Target, the H/ACA RNA-protein complex protein Gar1 from Ferroplasmaceae (possibly a single domain of it): MKYECQIVHKRNNEILIRINNCLNLHGKIYDSNEKAIGRITRILGPVSNPYALAYLASVDYSPEKVYVKC

Starting design, a minibinder of 78 residues: DNSKDFIFQFINILLEYKEKAITEKGAKALVNAFKERLGMSFDDIRDFFRVLIDPLAKMEKFRGSKFLDKFGDWLESQ

Co-folded model of the target and the binder:
């Protein structure tokens, strides 16, 4: 199942996204074409309102939308 | 209720300390506030702040203040 995540901000290879009930530390993140573009490195906040920091495979990648798979 | 959102809570704690955390004593107090109130590790605080510093600096309440840069520099130096 693919879920779109709100991008809060991107800085270099680091991206902060708002995640839902799909809490998967080290899980991959994907672009709109289902290409793996990075992975979650840290989950922050309470279970009801979680955020994830993720590391992008390239500093040049600037996705418009990010997805997680559960 | 947005007042309970994790990012809003983070911002509100920053605002509570913005006049104090330009010193090392104030910066340590701010880190302790994040640890006690939001359960953040030091690494969580540093990395989360680093990603958000640019949008934070655009907020009216932080405009013209040296606080964000000084706190950020201190975090990265530890």
């Amino acid at each position: 199942m693919k879920y779109e995540c709100q991008i809060v901000h991107k800085r270099n290879n680091e991206i902060l996204i708002r995640i839902n009930n799909c809490l998967n530390l080290h899980g991959k993140i994907y672009d709109s074409n289902e290409k793996a573009i990075g992975r979650i490195t840290r989950i922050l906040g309470p279970v009801s309102n979680p955020y994830a920091l993720a590391y992008l495979a390239s500093v040049d990648y600037s996705p418009e939308k990010v997805y997680v798979k559960c | 209720d947005n007042s309970k959102d994790f990012i809003f809570q983070f911002i509100n704690i920053l605002l509570e300390y913005k006049e104090k955390a330009i010193t090392e004593k104030g910066a340590k107090a701010l880190v302790n506030a994040f640890k006690e109130r939001l359960g953040m590790s030091f690494d969580d605080i540093r990395d989360f702040f680093r990603v958000l510093i640019d949008p934070l600096a655009k907020m009216e309440k932080f405009r013209g203040s040296k606080f964000l840069d000084k706190f950020g520099d201190w975090l990265e130096s530890q």

The site on Gar1 lay mostly on strands, where the hydrophobic Leu16, Leu44 and Leu53 were joined by His9, Tyr51 and the charged Arg11, Glu14, Arg18 and Arg42. Target loops supplied Gly45, Pro46 and Asn49. The binder faced this surface with helix 1, the loop before it, and helix 3.

Each variant carried one mutation and was compared with the working design, meaning the best design up to that point. All structures and binding changes came from computed predictions of each variant's interface, and none was measured.

## Phe6Ser

When Phe6Ser was introduced into the starting design, binding was predicted to weaken. In helix 1, Phe6 had rested against the target's Leu44, Gly45, Pro46 and Tyr51. The variant could not be placed reliably on the target, but a small, polar serine was probably unable to cover the surface that the ring had buried.

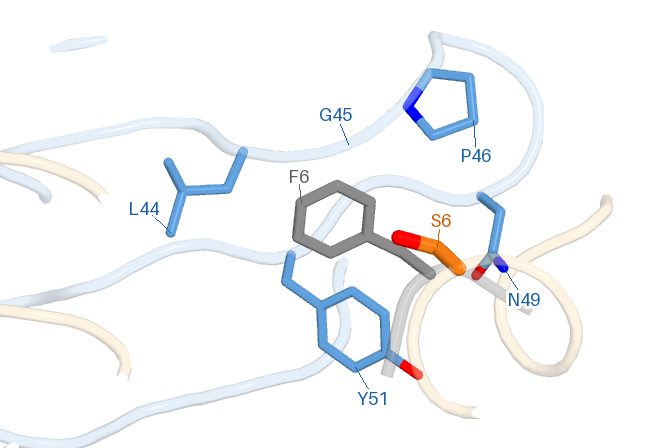
Phe6Ser laid onto the earlier design's pose, with the old side chain gray, the new one orange, and target residues including Leu44, Pro46 and Tyr51 blue. Here and below, any dashes link polar atoms that lie close in one sampled model; some don't hold up in repeat predictions, and the text doesn't count them.

## Asp44Trp

Applied to the working design, Asp44Trp disfavored predicted binding. Asp44, in helix 3, had formed a salt bridge with target Arg42 and touched target Leu44. The variant's binding geometry was uncertain, though tryptophan both removed the charge and added bulk that may have been hard to accommodate.

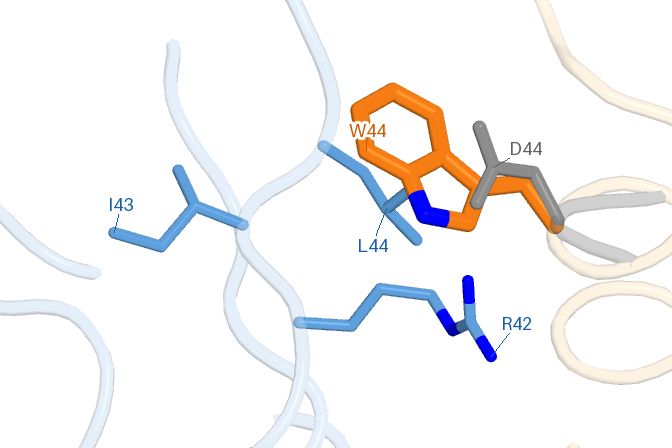
Asp44Trp laid onto the earlier pose, beside target Arg42, Ile43 and Leu44.

## Pro55Asn

With Pro55Asn in the binder, computed binding went down sharply. Pro55 of helix 3 had lain against target His9. No dependable arrangement emerged for the variant. Proline's compact, nonpolar ring may have suited the histidine, or its rigid backbone may have shaped this part of the helix.

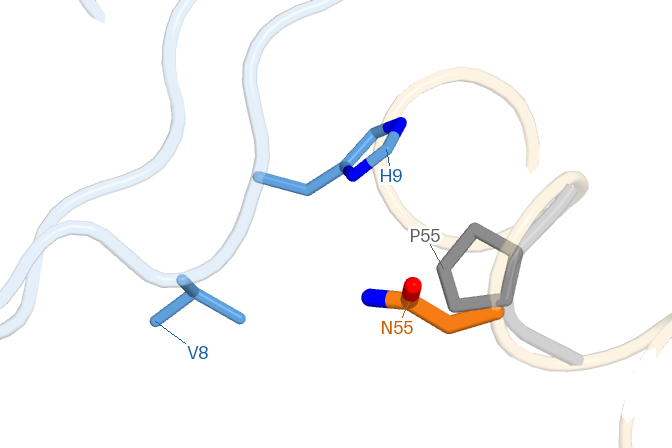
Pro55Asn laid onto the earlier pose, beside target Val8 and His9.

## Phe6His

Next to the working design, the Phe6His variant was predicted to bind far worse. Its position on the target was unresolved. Histidine kept a flat ring, so together with the serine result this suggested that the patch around target Leu44 and Tyr51 needed a large, hydrophobic partner.

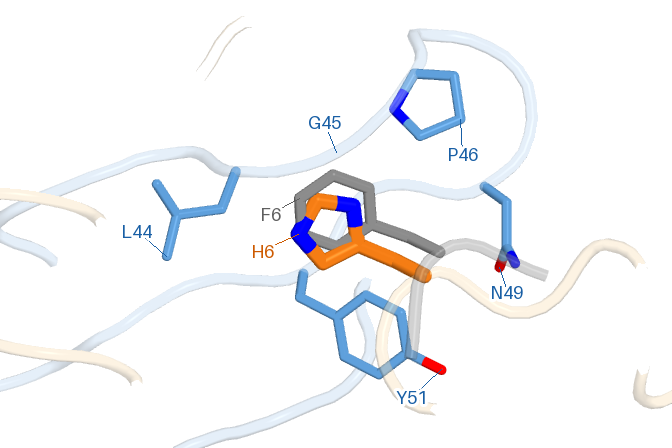
Phe6His with target Leu44, Gly45, Pro46, Asn49 and Tyr51.

## Asp5Asn

The Asp5Asn variant was modelled as neither a stronger nor a weaker binder. The loop residue Asp5 had made a salt bridge with target Arg18, hydrogen bonded to target Asn49 and Tyr51, and leaned on that tyrosine. Asparagine kept only the hydrogen bond to Tyr51, which implied that the charge mattered little. Asp5 was retained.

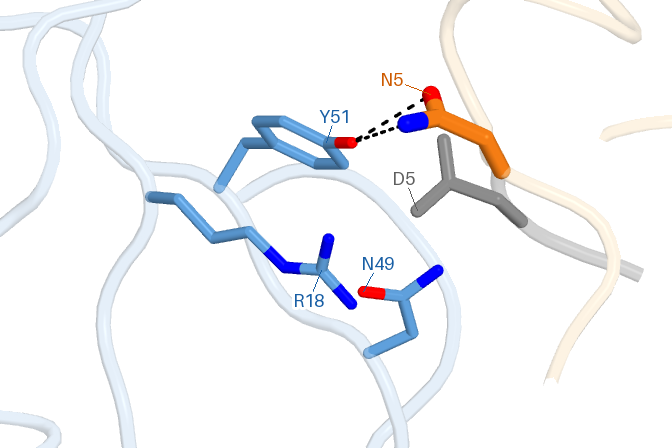
Asp5Asn with target Arg18, Asn49 and Tyr51.

## Asp44Glu

Asp44Glu was modelled next, and it appeared to enhance binding. Aspartate's salt bridge with target Arg42 gave way to packing against that arginine, while contact with target Leu44 persisted. Binder Ile7 lost its contact with target Val8. Glutamate's extra methylene may have helped it lie along its two neighbors, and the mutation was carried forward.

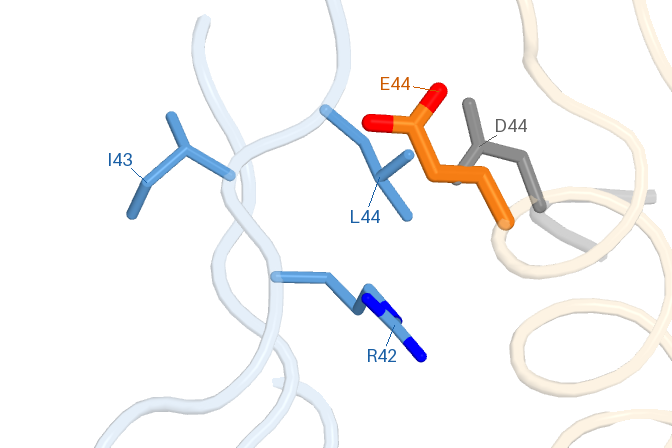
Asp44Glu with target Arg42, Ile43 and Leu44.

## Phe48Val

When Phe48Val was introduced, predicted binding improved greatly, and this variant became the working design. Phe48, in helix 3, had touched target Leu16, Leu44 and Leu53, whereas valine reached only Leu44. Binder Asp47 gained contact with target Leu53 as binder Val51 lost it. The binder's Asp5 also lost its salt bridge to target Arg18, and its Phe6 parted from target Pro46.

These changes, mostly losses, did not explain the gain. One possibility was that the rigid aromatic ring had been too bulky for the helix to settle against the leucines.

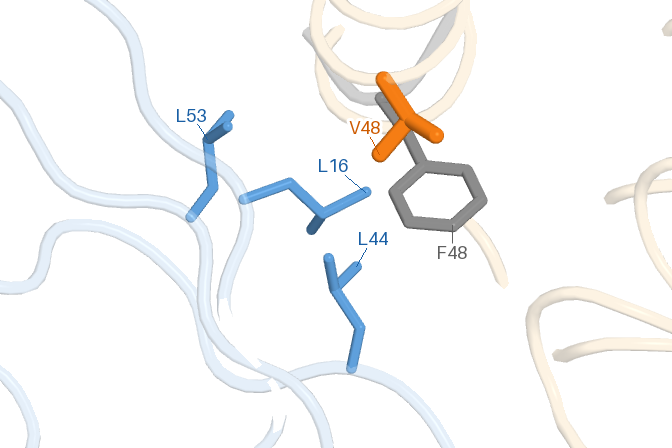
Phe48Val with target Leu16, Leu44 and Leu53.

## Ser41Asp

Applied to the working design, Ser41Asp was neutral for predicted binding and was not kept. Ser41, in a binder loop, had only grazed target Arg42, while aspartate formed a salt bridge with it. The attraction may have been offset by the cost of drawing two charged groups out of water.

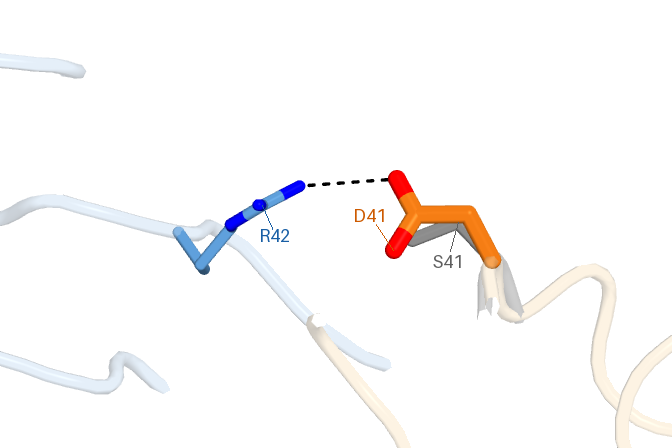
Ser41Asp with target Arg42.

## Glu44Asn

With Glu44Asn in the binder, computed binding went down. Like glutamate, asparagine lay against target Arg42 and Leu44, and it even added a hydrogen bond to the arginine. The contacts alone therefore gave no explanation. Taken with aspartate and tryptophan, the result suggested a preference for negative charge combined with a longer, flexible side chain.

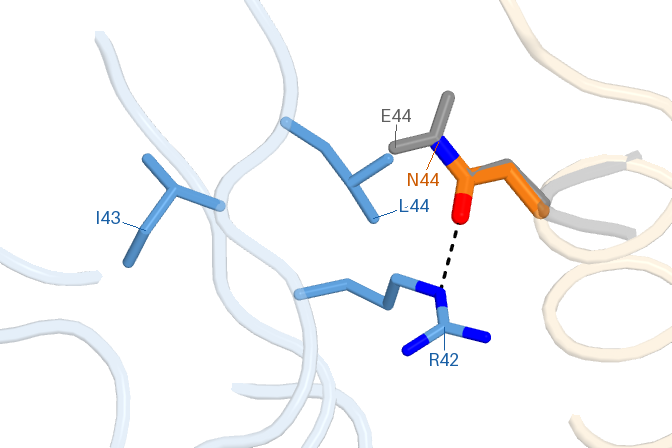
Glu44Asn with target Arg42, Ile43 and Leu44.

## Asp47Met

Next to the working design, the Asp47Met variant was predicted to bind worse. Asp47 of helix 3 had paired with target Arg42, despite sitting near the like charge of target Glu14. Methionine preserved only its contact with target Leu53. Binder Glu44 picked up a salt bridge to Arg42, and binder Val48 shifted from target Leu44 to Leu53. The original ion pair was apparently worth more than these adjustments and the relief of repulsion.

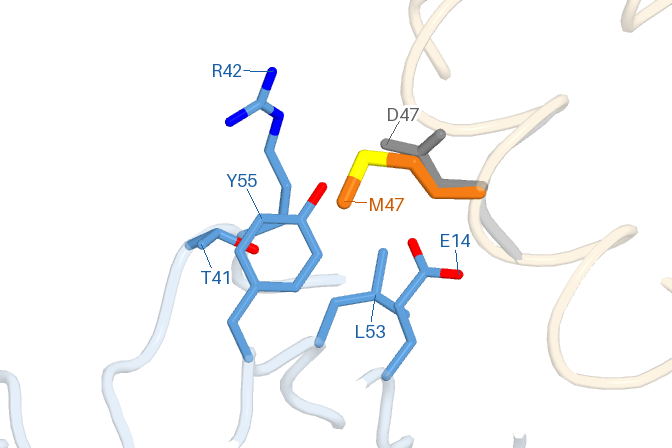
Asp47Met with target residues including Glu14, Arg42 and Leu53.

## Ile53Val

Built from the working design, the Ile53Val variant was computed to bind about as strongly. Binder Ile53, in helix 3, had just brushed target Arg11, and valine made no consistent contact. Target Leu53 exchanged binder Asp47 for Val48 as a partner. Trimming so peripheral a side chain seemed to cost little, and isoleucine stayed.

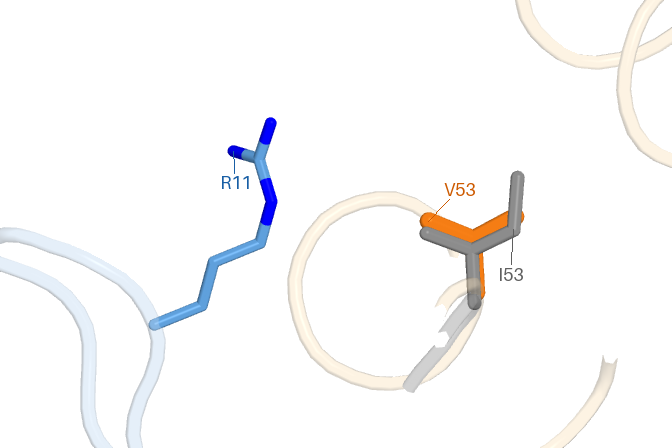
Ile53Val with target Arg11.

## Val48Leu

When Val48Leu was modelled, it appeared to enhance binding, and it was carried forward. Valine had touched only target Leu44, but leucine spanned Leu16, Leu44 and Leu53. The binder's Phe6, Ile7 and Val51 gained contacts with target Pro46, Leu16 and Leu53, respectively, while binder Asp47 left Leu53. Leucine reached the same partners as phenylalanine had, so its advantage probably lay in fit: more reach than valine, without the bulk of a ring.

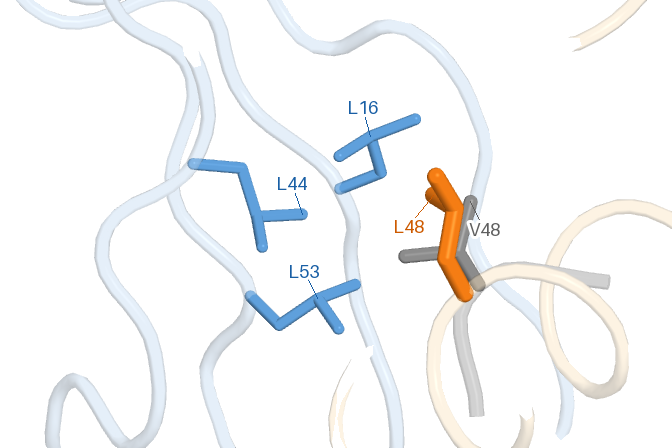
Val48Leu with target Leu16, Leu44 and Leu53.

## Asp54Glu

When Asp54Glu was introduced, binding was predicted to stay about the same. Asp54, in helix 3, had formed a salt bridge with target Arg11. Glutamate kept the bridge and added packing, but binder Ile53 lost contact with Arg11, and binder Arg50 brought its own positive charge near it. Gains and losses may have cancelled, and aspartate was retained.

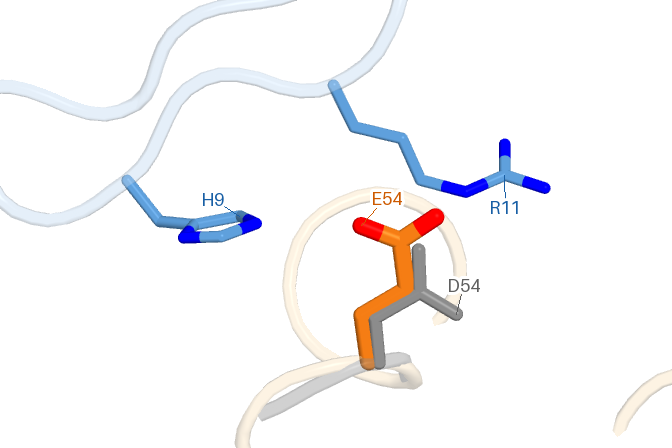
Asp54Glu with target His9 and Arg11.

## Ile7Leu

Applied to the working design, Ile7Leu had little effect on computed binding and was not adopted. Both isomers lay against target Leu16 and Tyr51 from helix 1, although binder Phe6 lost touch with target Pro46 in the variant. The position seemed to tolerate either branching pattern in a hydrophobic side chain of this size.

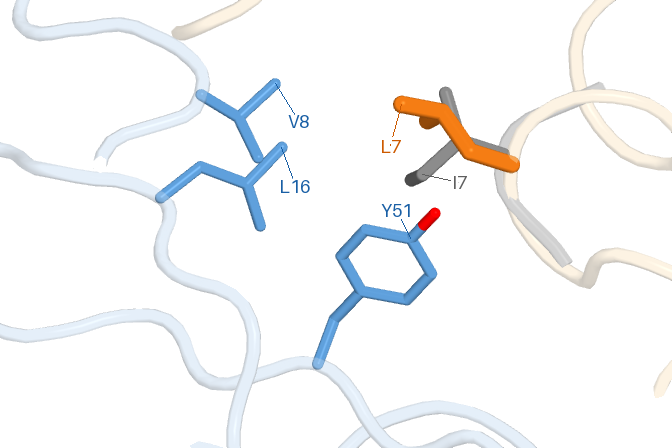
Ile7Leu with target Val8, Leu16 and Tyr51.

## Val51Asn

With Val51Asn in the binder, predicted binding fell steeply. Val51 of helix 3 had nestled among target His9, Glu14 and Leu53, and the variant yielded no trustworthy complex. An amide in that space would probably have had to shed water without finding enough hydrogen bonds in return.

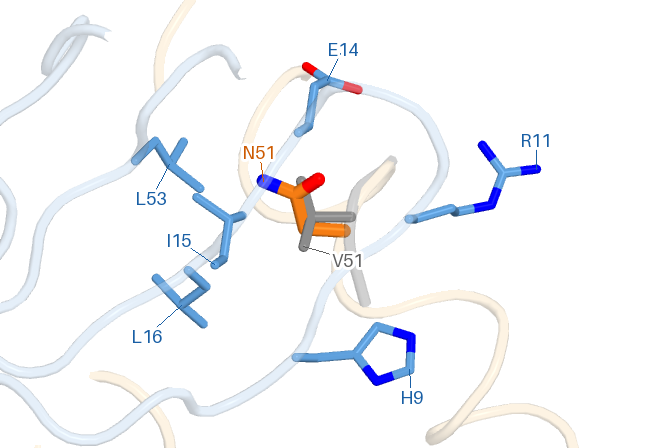
Val51Asn laid onto the earlier pose, beside target residues including His9, Glu14 and Leu53.

## Arg50Leu

Next to the working design, the Arg50Leu variant was expected to bind worse. Arg50, in helix 3, had made a salt bridge with target Glu14, whereas the leucine was left with a backbone hydrogen bond to target Arg11. That bond was apparently a poor substitute for a positive partner to the glutamate.

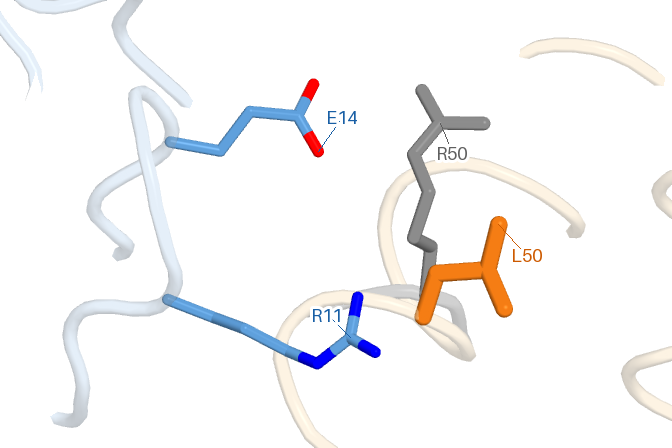
Arg50Leu with target Arg11 and Glu14.

## Leu52Arg

Built from the working design, the Leu52Arg variant was predicted to be much the weaker binder. Leu52 of helix 3 had sat against target Leu16, while arginine merely skimmed target Val8, His9 and Leu16. A long, charged side chain was probably a poor match for this largely nonpolar surface.

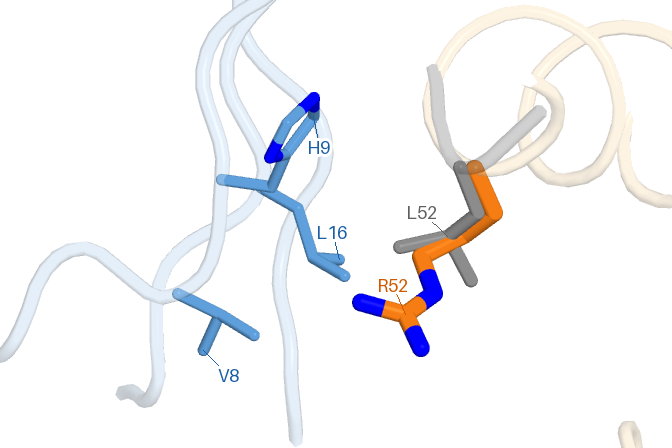
Leu52Arg with target Val8, His9 and Leu16.

## Asp5Ile

As modelled, Asp5Ile appeared to impair binding severely. In the working design, Asp5 rested on target Tyr51 and hydrogen bonded to it. Isoleucine made only glancing contact with target Asn49 and Tyr51, and binder Ile7 lost target Leu16. Since asparagine had earlier kept the hydrogen bond and been tolerated, that bond seemed to be the important feature.

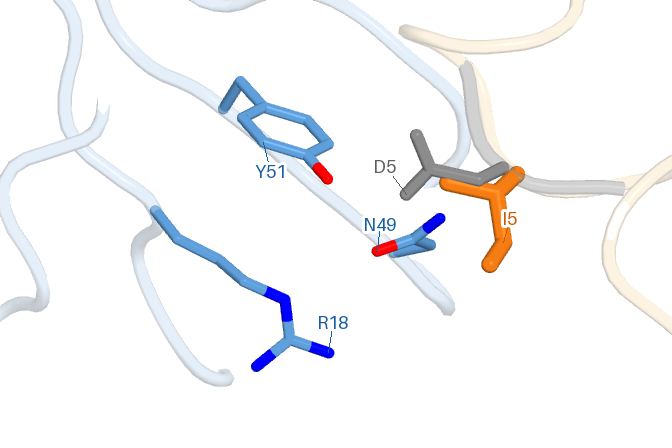
Asp5Ile with target Arg18, Asn49 and Tyr51.

## Asp54Pro

When Asp54Pro was introduced, binding was predicted to weaken. Proline touched target Arg11 but could not replace aspartate's salt bridge. The binder's Leu52 and Ile53 also lost their respective contacts with target Leu16 and Arg11. Besides removing the charge that aspartate and glutamate shared, proline may have distorted helix 3.

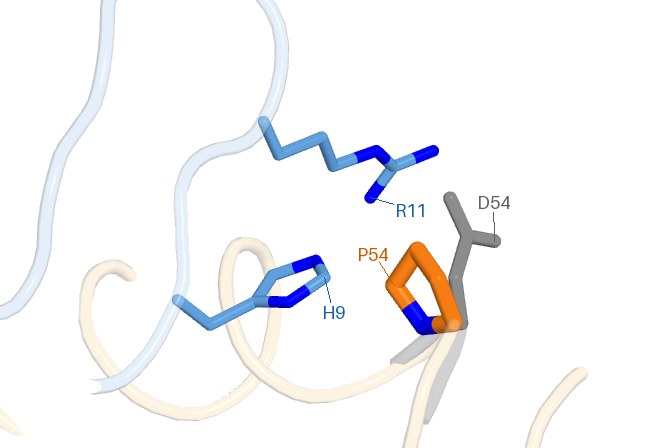
Asp54Pro with target His9 and Arg11.

## The resulting design and the target's preferences

The best design overall carried Asp44Glu and Phe48Leu, the latter by way of valine. It was predicted to bind far better than the starting design, and its interface was modelled with confidence.

Final sequence: DNSKDFIFQFINILLEYKEKAITEKGAKALVNAFKERLGMSFDEIRDLFRVLIDPLAKMEKFRGSKFLDKFGDWLESQ

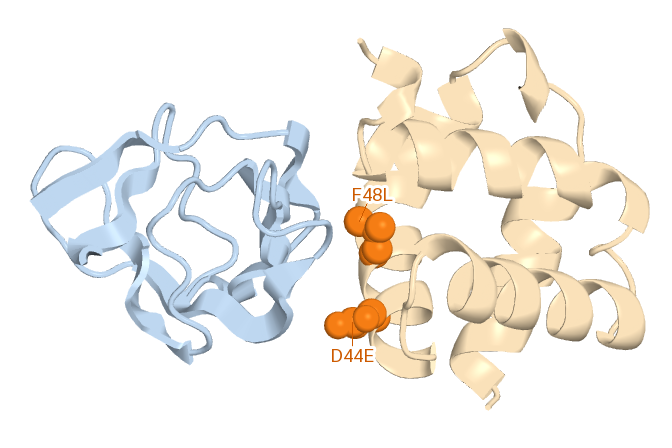
The whole final complex, with the target pale blue, the binder pale orange, and the side chains that differ from the start as orange spheres.

The predictions favored a hydrophobic center fitted to the target's Leu16, Leu44 and Leu53. At binder position 48, leucine did best, followed by valine and then phenylalanine. Around it, the binder's Phe6 covered the patch by target Tyr51, its Val51 and Pro55 met target His9, and its Leu52 met target Leu16. Every polar or charged replacement tried at those four positions lowered predicted binding, while position 7 accepted isoleucine or leucine.

Among the polar positions, the predictions favored aspartate or asparagine at binder position 5 to hydrogen bond with target Tyr51. They also favored complementary charges: binder Glu44 and Asp47 beside target Arg42, binder Arg50 opposite target Glu14, and either acidic residue at position 54 opposite target Arg11.

The changes to avoid, by these predictions, were polar groups in the hydrophobic center, bulky rings at binder positions 44 and 48, a nonpolar residue at position 5, and loss of charge at positions 44, 47, 50 or 54. An extra salt bridge from position 41 brought no computed benefit, so the fit of each side chain appeared to matter more than simply adding contacts.